# Reading an Antibody Interface on an XRE Family Regulator, One Substitution at a Time

The target is a DNA-binding XRE family transcriptional regulator from unclassified Frondihabitans, and the sequence shown may be only one domain of it. Proteins of this family typically bind DNA through a helix-turn-helix fold. The binder is an antibody Fv, a heavy-chain variable domain paired with a light-chain one.

Target sequence: MTATNEPNLDALRGATVSLRVARGLSVDDLHTRSGIARSMLFRIENGSATGSLVTWFRIAQALEVPLSDLVQHLESPR

Starting binder, heavy-chain then light-chain: VH: QVQLVQSGAEVKKPGSSVKVSCKASGGIFSKLVISWVRQAPGQGLEWMGRIFTSKGKTNYAQKFQGRVTITADESTSTAYMELSSLRSEDTAVYYCASSSSSSSITSQAFGIWGQGTMVTVSS VL: DIQMTQSPSSLSASVGDRVTITCRASQGIIRLLAWYQQKPGKAPKLLIYDASNLQTGVPSRFSGSGSGTDFTFTISSLQPEDIATYYCQQYLSLPFTFGGGTKVEIK

Here is the predicted structure of the unmutated complex.
Amino acid sequence: MTATNEPNLDALRGATVSLRVARGLSVDDLHTRSGIARSMLFRIENGSATGSLVTWFRIAQALEVPLSDLVQHLESPR
Amino acid sequence: QVQLVQSGAEVKKPGSSVKVSCKASGGIFSKLVISWVRQAPGQGLEWMGRIFTSKGKTNYAQKFQGRVTITADESTSTAYMELSSLRSEDTAVYYCASSSSSSSITSQAFGIWGQGTMVTVSS
Amino acid sequence: DIQMTQSPSSLSASVGDRVTITCRASQGIIRLLAWYQQKPGKAPKLLIYDASNLQTGVPSRFSGSGSGTDFTFTISSLQPEDIATYYCQQYLSLPFTFGGGTKVEIK
């Protein structure tokens, strides 16, 4: 079974952190590019905040990937 | 056009170190991200690590953490990879490869490669 | 680490044949995948980046497709100069990892 009733937020957060690190970007760089507060970015990356759709759009923009590509991770099997 | 030219072949004994150079020309060195990739004879490709030449930030594959040191000298437009505590399994061709430090997705693929440096580790 | 499983490991085809190579990632990599050609004794050469974008100067008979975990590389009409080993590589997550390679030969 490859799907669940719950979105895979761990996969989304993991891919986001992986991509940021692969691109050589700090959380501060992401803050500068996205306009999202550093504390919110830390909370999103560590799982203490879920993030709104608008927040994820700005993160995807800052990482230079389409939001649709990034959020596909929500459907990843655990 | 950016070109990467590497130092010549090396023969080393187990337990020693090797330092391979990668000189960049035809571009802006501080905009390059230089990765090191090795290929054992008859085998596939293995990423070892990289350096962002602008600030000297490095990342190493965990397999090589503690044995590999990647550095850059902007004044000579040259990156270096040093691998210590050599074993026979380290016998390989070592490549440097460039991707841009741009935030573009295309900057992460290795568009430019050095010619390779054969490092042979034998007793 | 993200494992890249490439198949087949080798193939033999005639000039003019359509050649297809697949690459599967152990977890989703979006479209952050490159294809390289390596001829014996030479450094790899980038052919395709971001799964489907043809690198400048690469003949149009080379193409790529896919996203997520399943990717395909195609040579529409195999030429003698295409004898080489082909590698896929993901660049979503450190360490960047390569497929095991596909050796392409002419019958």

Every structure and every outcome below comes from a structure prediction model, and none has been tested at the bench. Residues are numbered sequentially along each chain, not by an antibody scheme.

## The site

The target offers a helical surface around Leu19, Val21, Ala22 and Arg23, with Gly24 in the loop that follows. Beside it lie Glu64, also in a loop, and a second helical patch at Asp69 and Leu70.

In the starting model, heavy-chain Arg50 hydrogen-bonds to the backbone of target Val21 and Ala22. Heavy-chain Phe52 lies against Arg23 and Gly24, and heavy-chain Ile105 against Arg23 and Glu64. On the light-chain side, Ile30 covers Asp69 and Leu70, Arg31 forms a salt bridge with Asp69, Leu92 meets Leu19, and both Leu94 and Phe96 rest on Ala22.

Each candidate changes the incumbent, the best design so far. A candidate predicted to do better becomes the new incumbent; otherwise its substitutions are dropped.

## Candidate 1: light-chain L94G

Light-chain Leu94, in CDR-L3, sits on target Ala22. Glycine removes the whole side chain. How much does the interface depend on it?

Result: Predicted binding is sharply reduced, and the incumbent stays. The model no longer places residue 94 with confidence, so its new contacts cannot be read. The likely reason is the loss of a nonpolar side chain that covers Ala22.

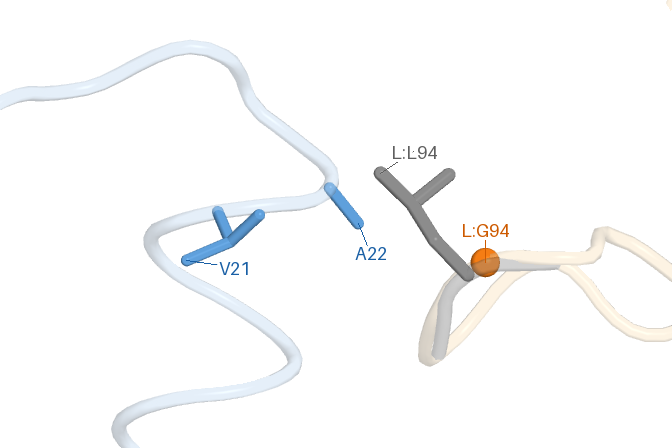
Light-chain L94G, old side chain gray and new one orange, laid onto the earlier design's pose, with target Val21 and Ala22 in blue. Dashes in these pictures mark polar contacts in a single prediction; the text counts only contacts that most of the models share.

## Candidate 2: heavy-chain R50M / light-chain L32I

Heavy-chain Arg50, in CDR-H2, hydrogen-bonds to the backbone of target Val21 and Ala22. Light-chain Leu32, in CDR-L1, only grazes Leu19 and Arg23. Can methionine stand in for arginine while isoleucine replaces leucine?

Result: The candidate is much less likely to bind, by the model, and neither substitution is kept. Met50 makes only slight contact with Ala22, while Ile32 settles more firmly on Leu19 and heavy-chain Gln108 gains contact with Arg23. Methionine cannot supply arginine's polar bonds, which may explain the drop, but the two changes were not separated.

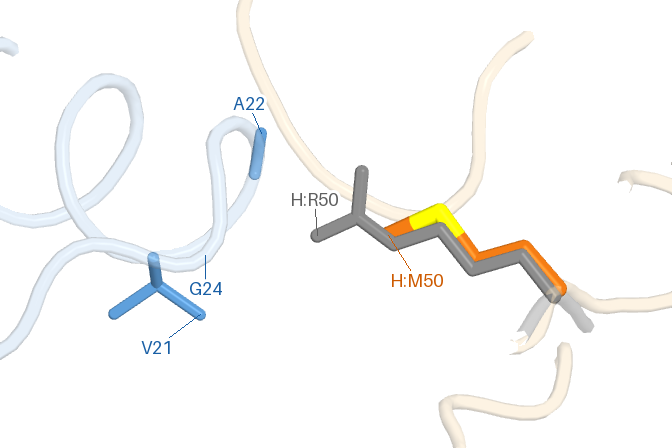
Heavy-chain R50M, with target Val21, Ala22 and Gly24.

## Candidate 3: light-chain F96G

Light-chain Phe96, in CDR-L3, is the other light-chain residue resting on target Ala22. What happens when its aromatic ring is replaced by glycine?

Result: This substitution is predicted to be very harmful, so Phe96 remains. Residue 96 has no reliable placement in the new model. The probable cause is the loss of a large nonpolar surface beside Ala22.

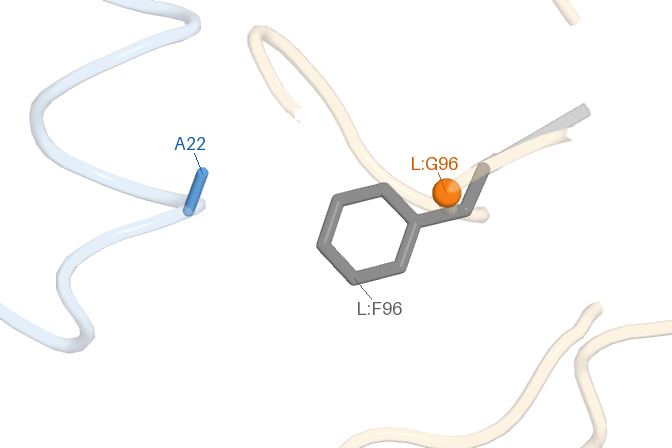
Light-chain F96G, with target Ala22.

## Candidate 4: heavy-chain I105L / light-chain L92T

Heavy-chain Ile105, in CDR-H3, touches target Arg23 and Glu64. Light-chain Leu92, in CDR-L3, lies on Leu19. The first substitution only reshapes a nonpolar side chain; the second swaps a nonpolar one for a smaller, polar one. Does the pair help or hurt?

Result: Predicted binding is improved, and both substitutions carry forward into a new incumbent. Yet the contacts listed look lighter: Leu105 just reaches Glu64, and Thr92 brushes Ser18, Leu19 and Ala22. The contacts therefore do not explain the gain, and the pair does not show which change is responsible.

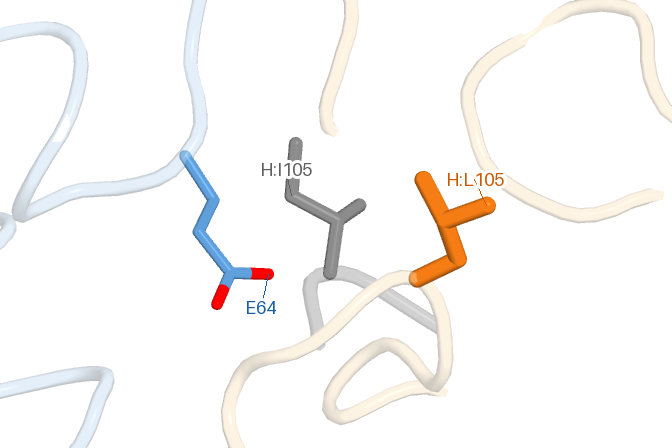
Heavy-chain I105L, the old binder laid onto the new pose, with target Glu64.

## Candidate 5: heavy-chain L105N / light-chain I30H

Heavy-chain Leu105 lightly touches target Glu64. Light-chain Ile30, in CDR-L1, lies against Asp69. Both nonpolar side chains now become polar. Does the binder keep its place?

Result: The candidate is far less likely to bind, by the model, and the incumbent is retained. The binder takes up a different pose. His30 hydrogen-bonds to Asp10 and to the backbone of Glu45 and also touches Gly14, while Asn105 has no lasting target contact. The loss of two nonpolar side chains may disfavor the original pose, though their separate effects are unknown.

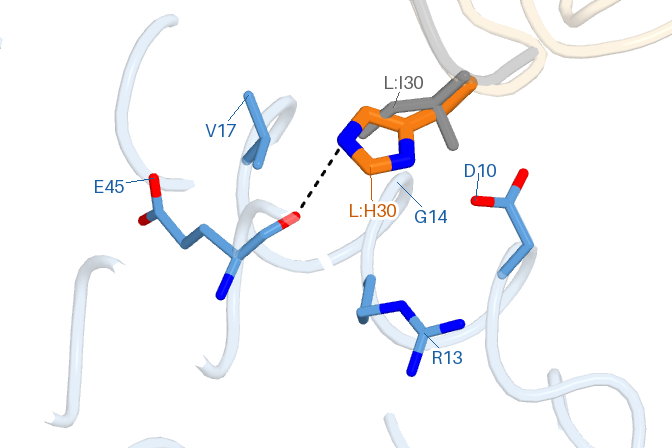
Light-chain I30H, the old binder laid onto the new pose, with target Asp10, Arg13, Gly14, Val17 and Glu45.

## Candidate 6: light-chain I30M

Light-chain Ile30 again starts from its contact with target Asp69. Methionine is also nonpolar, but longer and more flexible. Is that shape a better fit?

Result: Predicted binding is improved, and I30M joins the incumbent. Met30 touches Leu70 as well as Asp69. Its longer nonpolar side chain probably covers more of this patch, and since nothing else changed, the predicted gain belongs to this substitution.

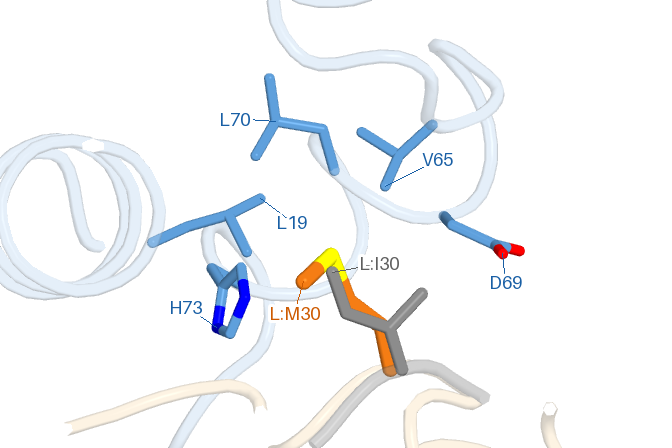
Light-chain I30M, with target Leu19, Val65, Asp69, Leu70 and His73.

## Candidate 7: heavy-chain R50W / light-chain M30L

Heavy-chain Arg50 still bonds to the backbone of target Val21 and Ala22, and light-chain Met30 covers Asp69 and Leu70. Can a large aromatic ring replace the arginine while leucine takes over at position 30?

Result: The pair is predicted to be very harmful, and neither substitution is adopted. Trp50 has plenty to touch, namely Ala22, Arg23 and Gly24, and Leu30 meets Val65 and Asp69. What is missing is arginine's pair of backbone hydrogen bonds, a plausible cause, although M30L may contribute.

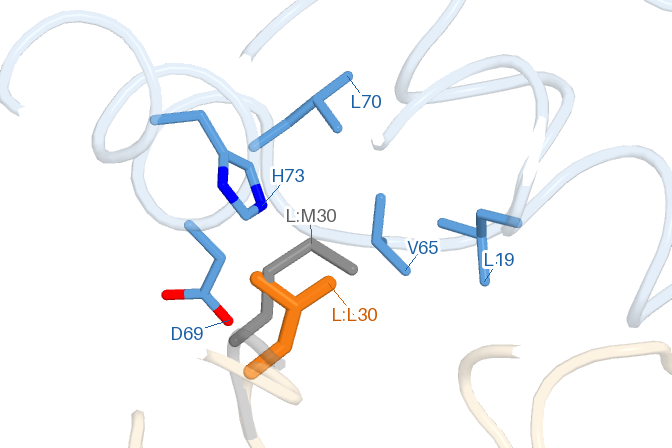
Light-chain M30L, with target Leu19, Val65, Asp69, Leu70 and His73.

## Candidate 8: heavy-chain S107P

Heavy-chain Ser107, in CDR-H3, has no lasting contact with the target. Proline is more rigid and less polar. Does it change how the loop performs?

Result: Predicted binding is essentially unchanged, so the incumbent stands. The contacts do shift: Pro107 and Thr106 now meet Arg23, and Thr106 hydrogen-bonds to Glu64, while Leu105 gives up its contacts with both. The new contacts and the lost ones may roughly offset each other.

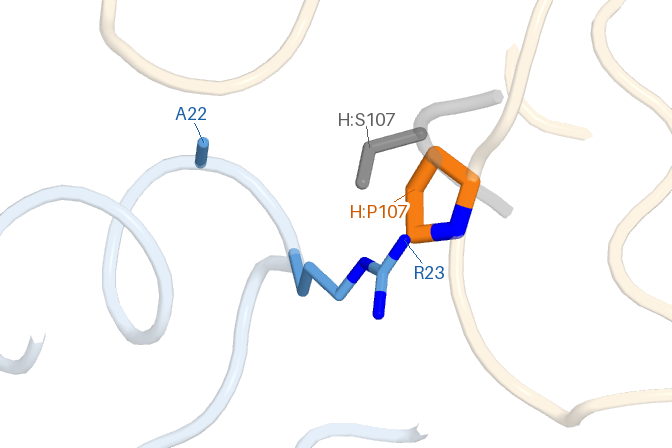
Heavy-chain S107P, with target Ala22 and Arg23.

## Candidate 9: heavy-chain L105V / light-chain M30R

In the incumbent, heavy-chain Leu105 touches target Arg23, Arg33 and Glu64, and light-chain Met30 covers Asp69 and Leu70. Valine shortens the first side chain; arginine brings a positive charge to the second position, near acidic Asp69. Is the charge an advantage?

Result: Predicted binding falls steeply, and both substitutions are dropped. Neither new residue is placed reliably, so the contacts give no explanation. Arginine may suit nonpolar Leu70 poorly, but the loss cannot be assigned to either change.

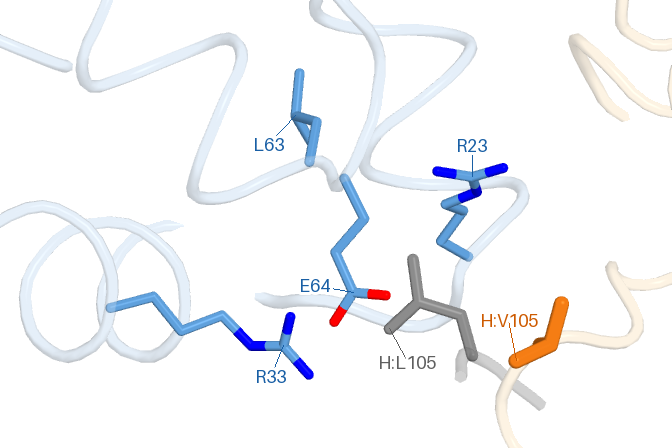
Heavy-chain L105V, laid onto the earlier design's pose, with target Arg23, Arg33, Leu63 and Glu64.

## Candidate 10: heavy-chain L105I

Heavy-chain Leu105 is tested alone, starting from the same contacts with target Arg23, Arg33 and Glu64. Isoleucine has the same number of atoms, branched differently. Does the branching matter?

Result: The substitution is predicted to be harmless, with no real change, and leucine stays. Ile105 makes only light contact with Arg23, so the model tolerates thinner contact here. One reading is that a nonpolar side chain of this size is enough.

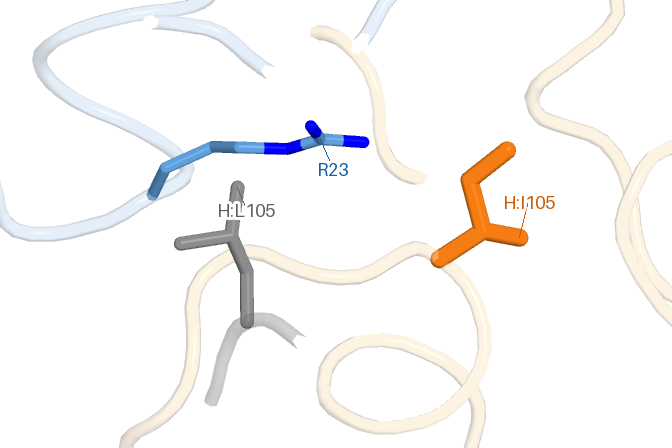
Heavy-chain L105I, the old binder laid onto the new pose, with target Arg23.

## Candidate 11: light-chain L94W

Light-chain Leu94 rests on target Ala22, as before. Tryptophan offers far more nonpolar surface but needs far more room. Is bigger better?

Result: The candidate is much less likely to bind, by the model, and Leu94 is kept. Trp94 has no dependable placement. Since glycine also fails here in prediction, the position appears to need a side chain of intermediate size.

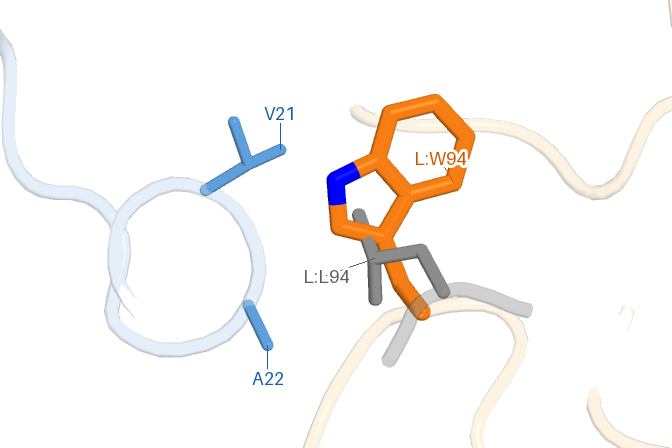
Light-chain L94W, laid onto the earlier design's pose, with target Val21 and Ala22.

## Candidate 12: light-chain M30T / light-chain L32V

Light-chain Met30 covers target Asp69 and Leu70, while Leu32 skims Leu19 and Arg23. Both CDR-L1 side chains now become smaller, and threonine is also polar. Can the loop hold on with less?

Result: Predicted binding is heavily reduced, and neither substitution is carried forward. The pose moves: Thr30 lightly touches Asp10, Arg13 and Gly14, and Val32 meets Gly14. Less nonpolar surface in this loop may weaken its hold on the original site, but the two effects remain tangled.

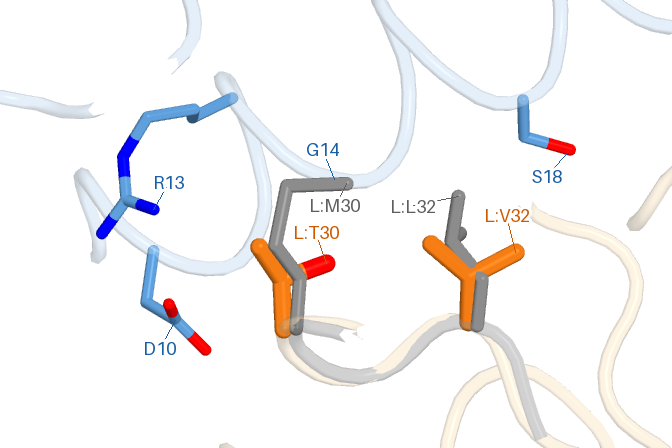
Light-chain M30T and L32V, the old binder laid onto the new pose, with target Asp10, Arg13, Gly14 and Ser18.

## Candidate 13: heavy-chain S107N

Heavy-chain Ser107 has no stable target contact. Asparagine is larger but still polar and uncharged. Does it find a partner?

Result: By the model, binding neither gains nor loses noticeably, and serine remains. Asn107 also lacks a stable contact with the target, which fits the flat outcome.

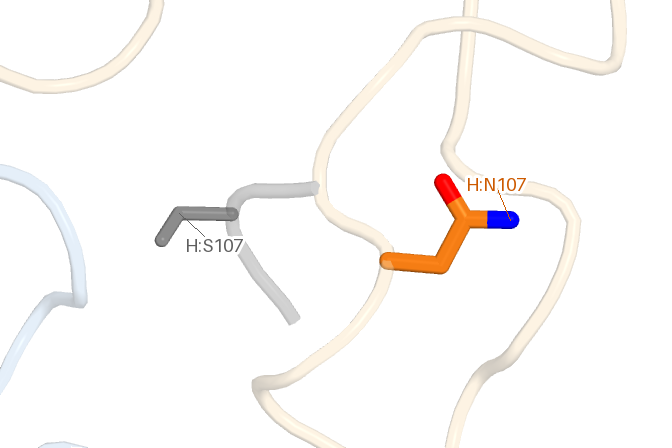
Heavy-chain S107N, the old binder laid onto the new pose, with no target residue close enough to be drawn.

## Candidate 14: heavy-chain S107W

The same heavy-chain Ser107, free of lasting target contact, now becomes tryptophan, the largest side chain. Can sheer size reach the target?

Result: Predicted binding is again about the same, and the incumbent is untouched. Trp107 makes no steady contact either, so its bulk probably points away from the interface.

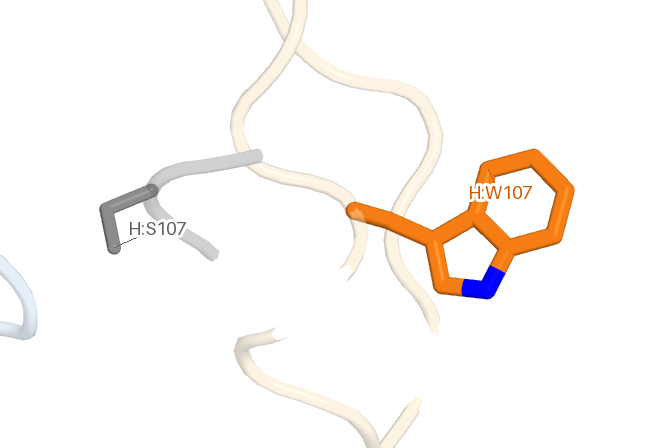
Heavy-chain S107W, the old binder laid onto the new pose, with no target residue close enough to be drawn.

## Candidate 15: heavy-chain F52G

Heavy-chain Phe52, in CDR-H2, lies against target Gly24. Glycine takes the ring away. How much is that contact worth?

Result: Predicted binding is reduced, plainly though not drastically, and Phe52 stays. Gly52 has no lasting target contact. The loss of the aromatic surface over Gly24 is the likely reason.

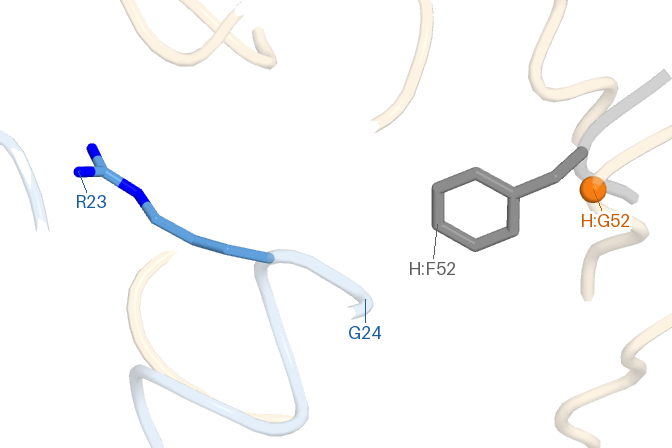
Heavy-chain F52G, with target Arg23 and Gly24.

## The final design

The last incumbent is the overall best. It carries heavy-chain I105L and light-chain L92T and I30M, and its predicted binding is far better than the starting design's.

Final binder, heavy-chain then light-chain: VH: QVQLVQSGAEVKKPGSSVKVSCKASGGIFSKLVISWVRQAPGQGLEWMGRIFTSKGKTNYAQKFQGRVTITADESTSTAYMELSSLRSEDTAVYYCASSSSSSSLTSQAFGIWGQGTMVTVSS VL: DIQMTQSPSSLSASVGDRVTITCRASQGIMRLLAWYQQKPGKAPKLLIYDASNLQTGVPSRFSGSGSGTDFTFTISSLQPEDIATYYCQQYTSLPFTFGGGTKVEIK

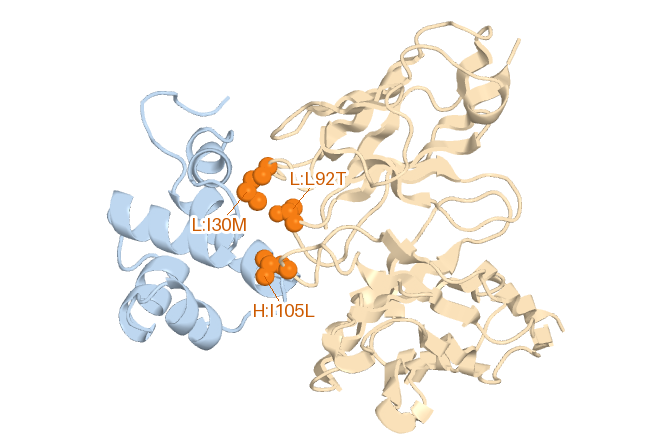
The whole final complex, target pale blue and binder pale orange, with the side chains that differ from the start as orange spheres.

## What this target wants from a binder

The predictions favor a light chain that covers target Ala22 with nonpolar side chains. At light-chain position 94 a mid-sized leucine is preferred, with glycine and tryptophan both predicted to be poor. At position 96 phenylalanine is favored over glycine, the only alternative tried.

At light-chain position 30, facing Asp69 and Leu70, methionine is predicted to beat isoleucine. Leucine, histidine, arginine and threonine all appear in failing candidates, but always beside a second substitution, so the case against each is suggestive only. Neighboring Arg31 keeps its modelled salt bridge with Asp69 and is never tested.

On the heavy chain, the predictions favor keeping Arg50 for its hydrogen bonds to the backbone of Val21 and Ala22. Methionine and tryptophan both coincide with large losses, again in paired candidates. An aromatic residue at position 52 is expected to help by covering Gly24.

Heavy-chain position 105, near Arg23 and Glu64, accepts leucine or isoleucine about equally in the one direct comparison. Asparagine and valine appear only in failing pairs, so their own effects are unclear. Position 107 tolerates proline, asparagine and tryptophan without predicted benefit, which makes it a poor place to seek gains. Threonine at light-chain position 92 belongs to an improved pair, but its own share is unknown.

In short, the predictions favor well-sized nonpolar contacts on Ala22 and Leu70 and an arginine at the Val21 and Ala22 backbone, and they advise against emptying or overfilling the spot at light-chain position 94.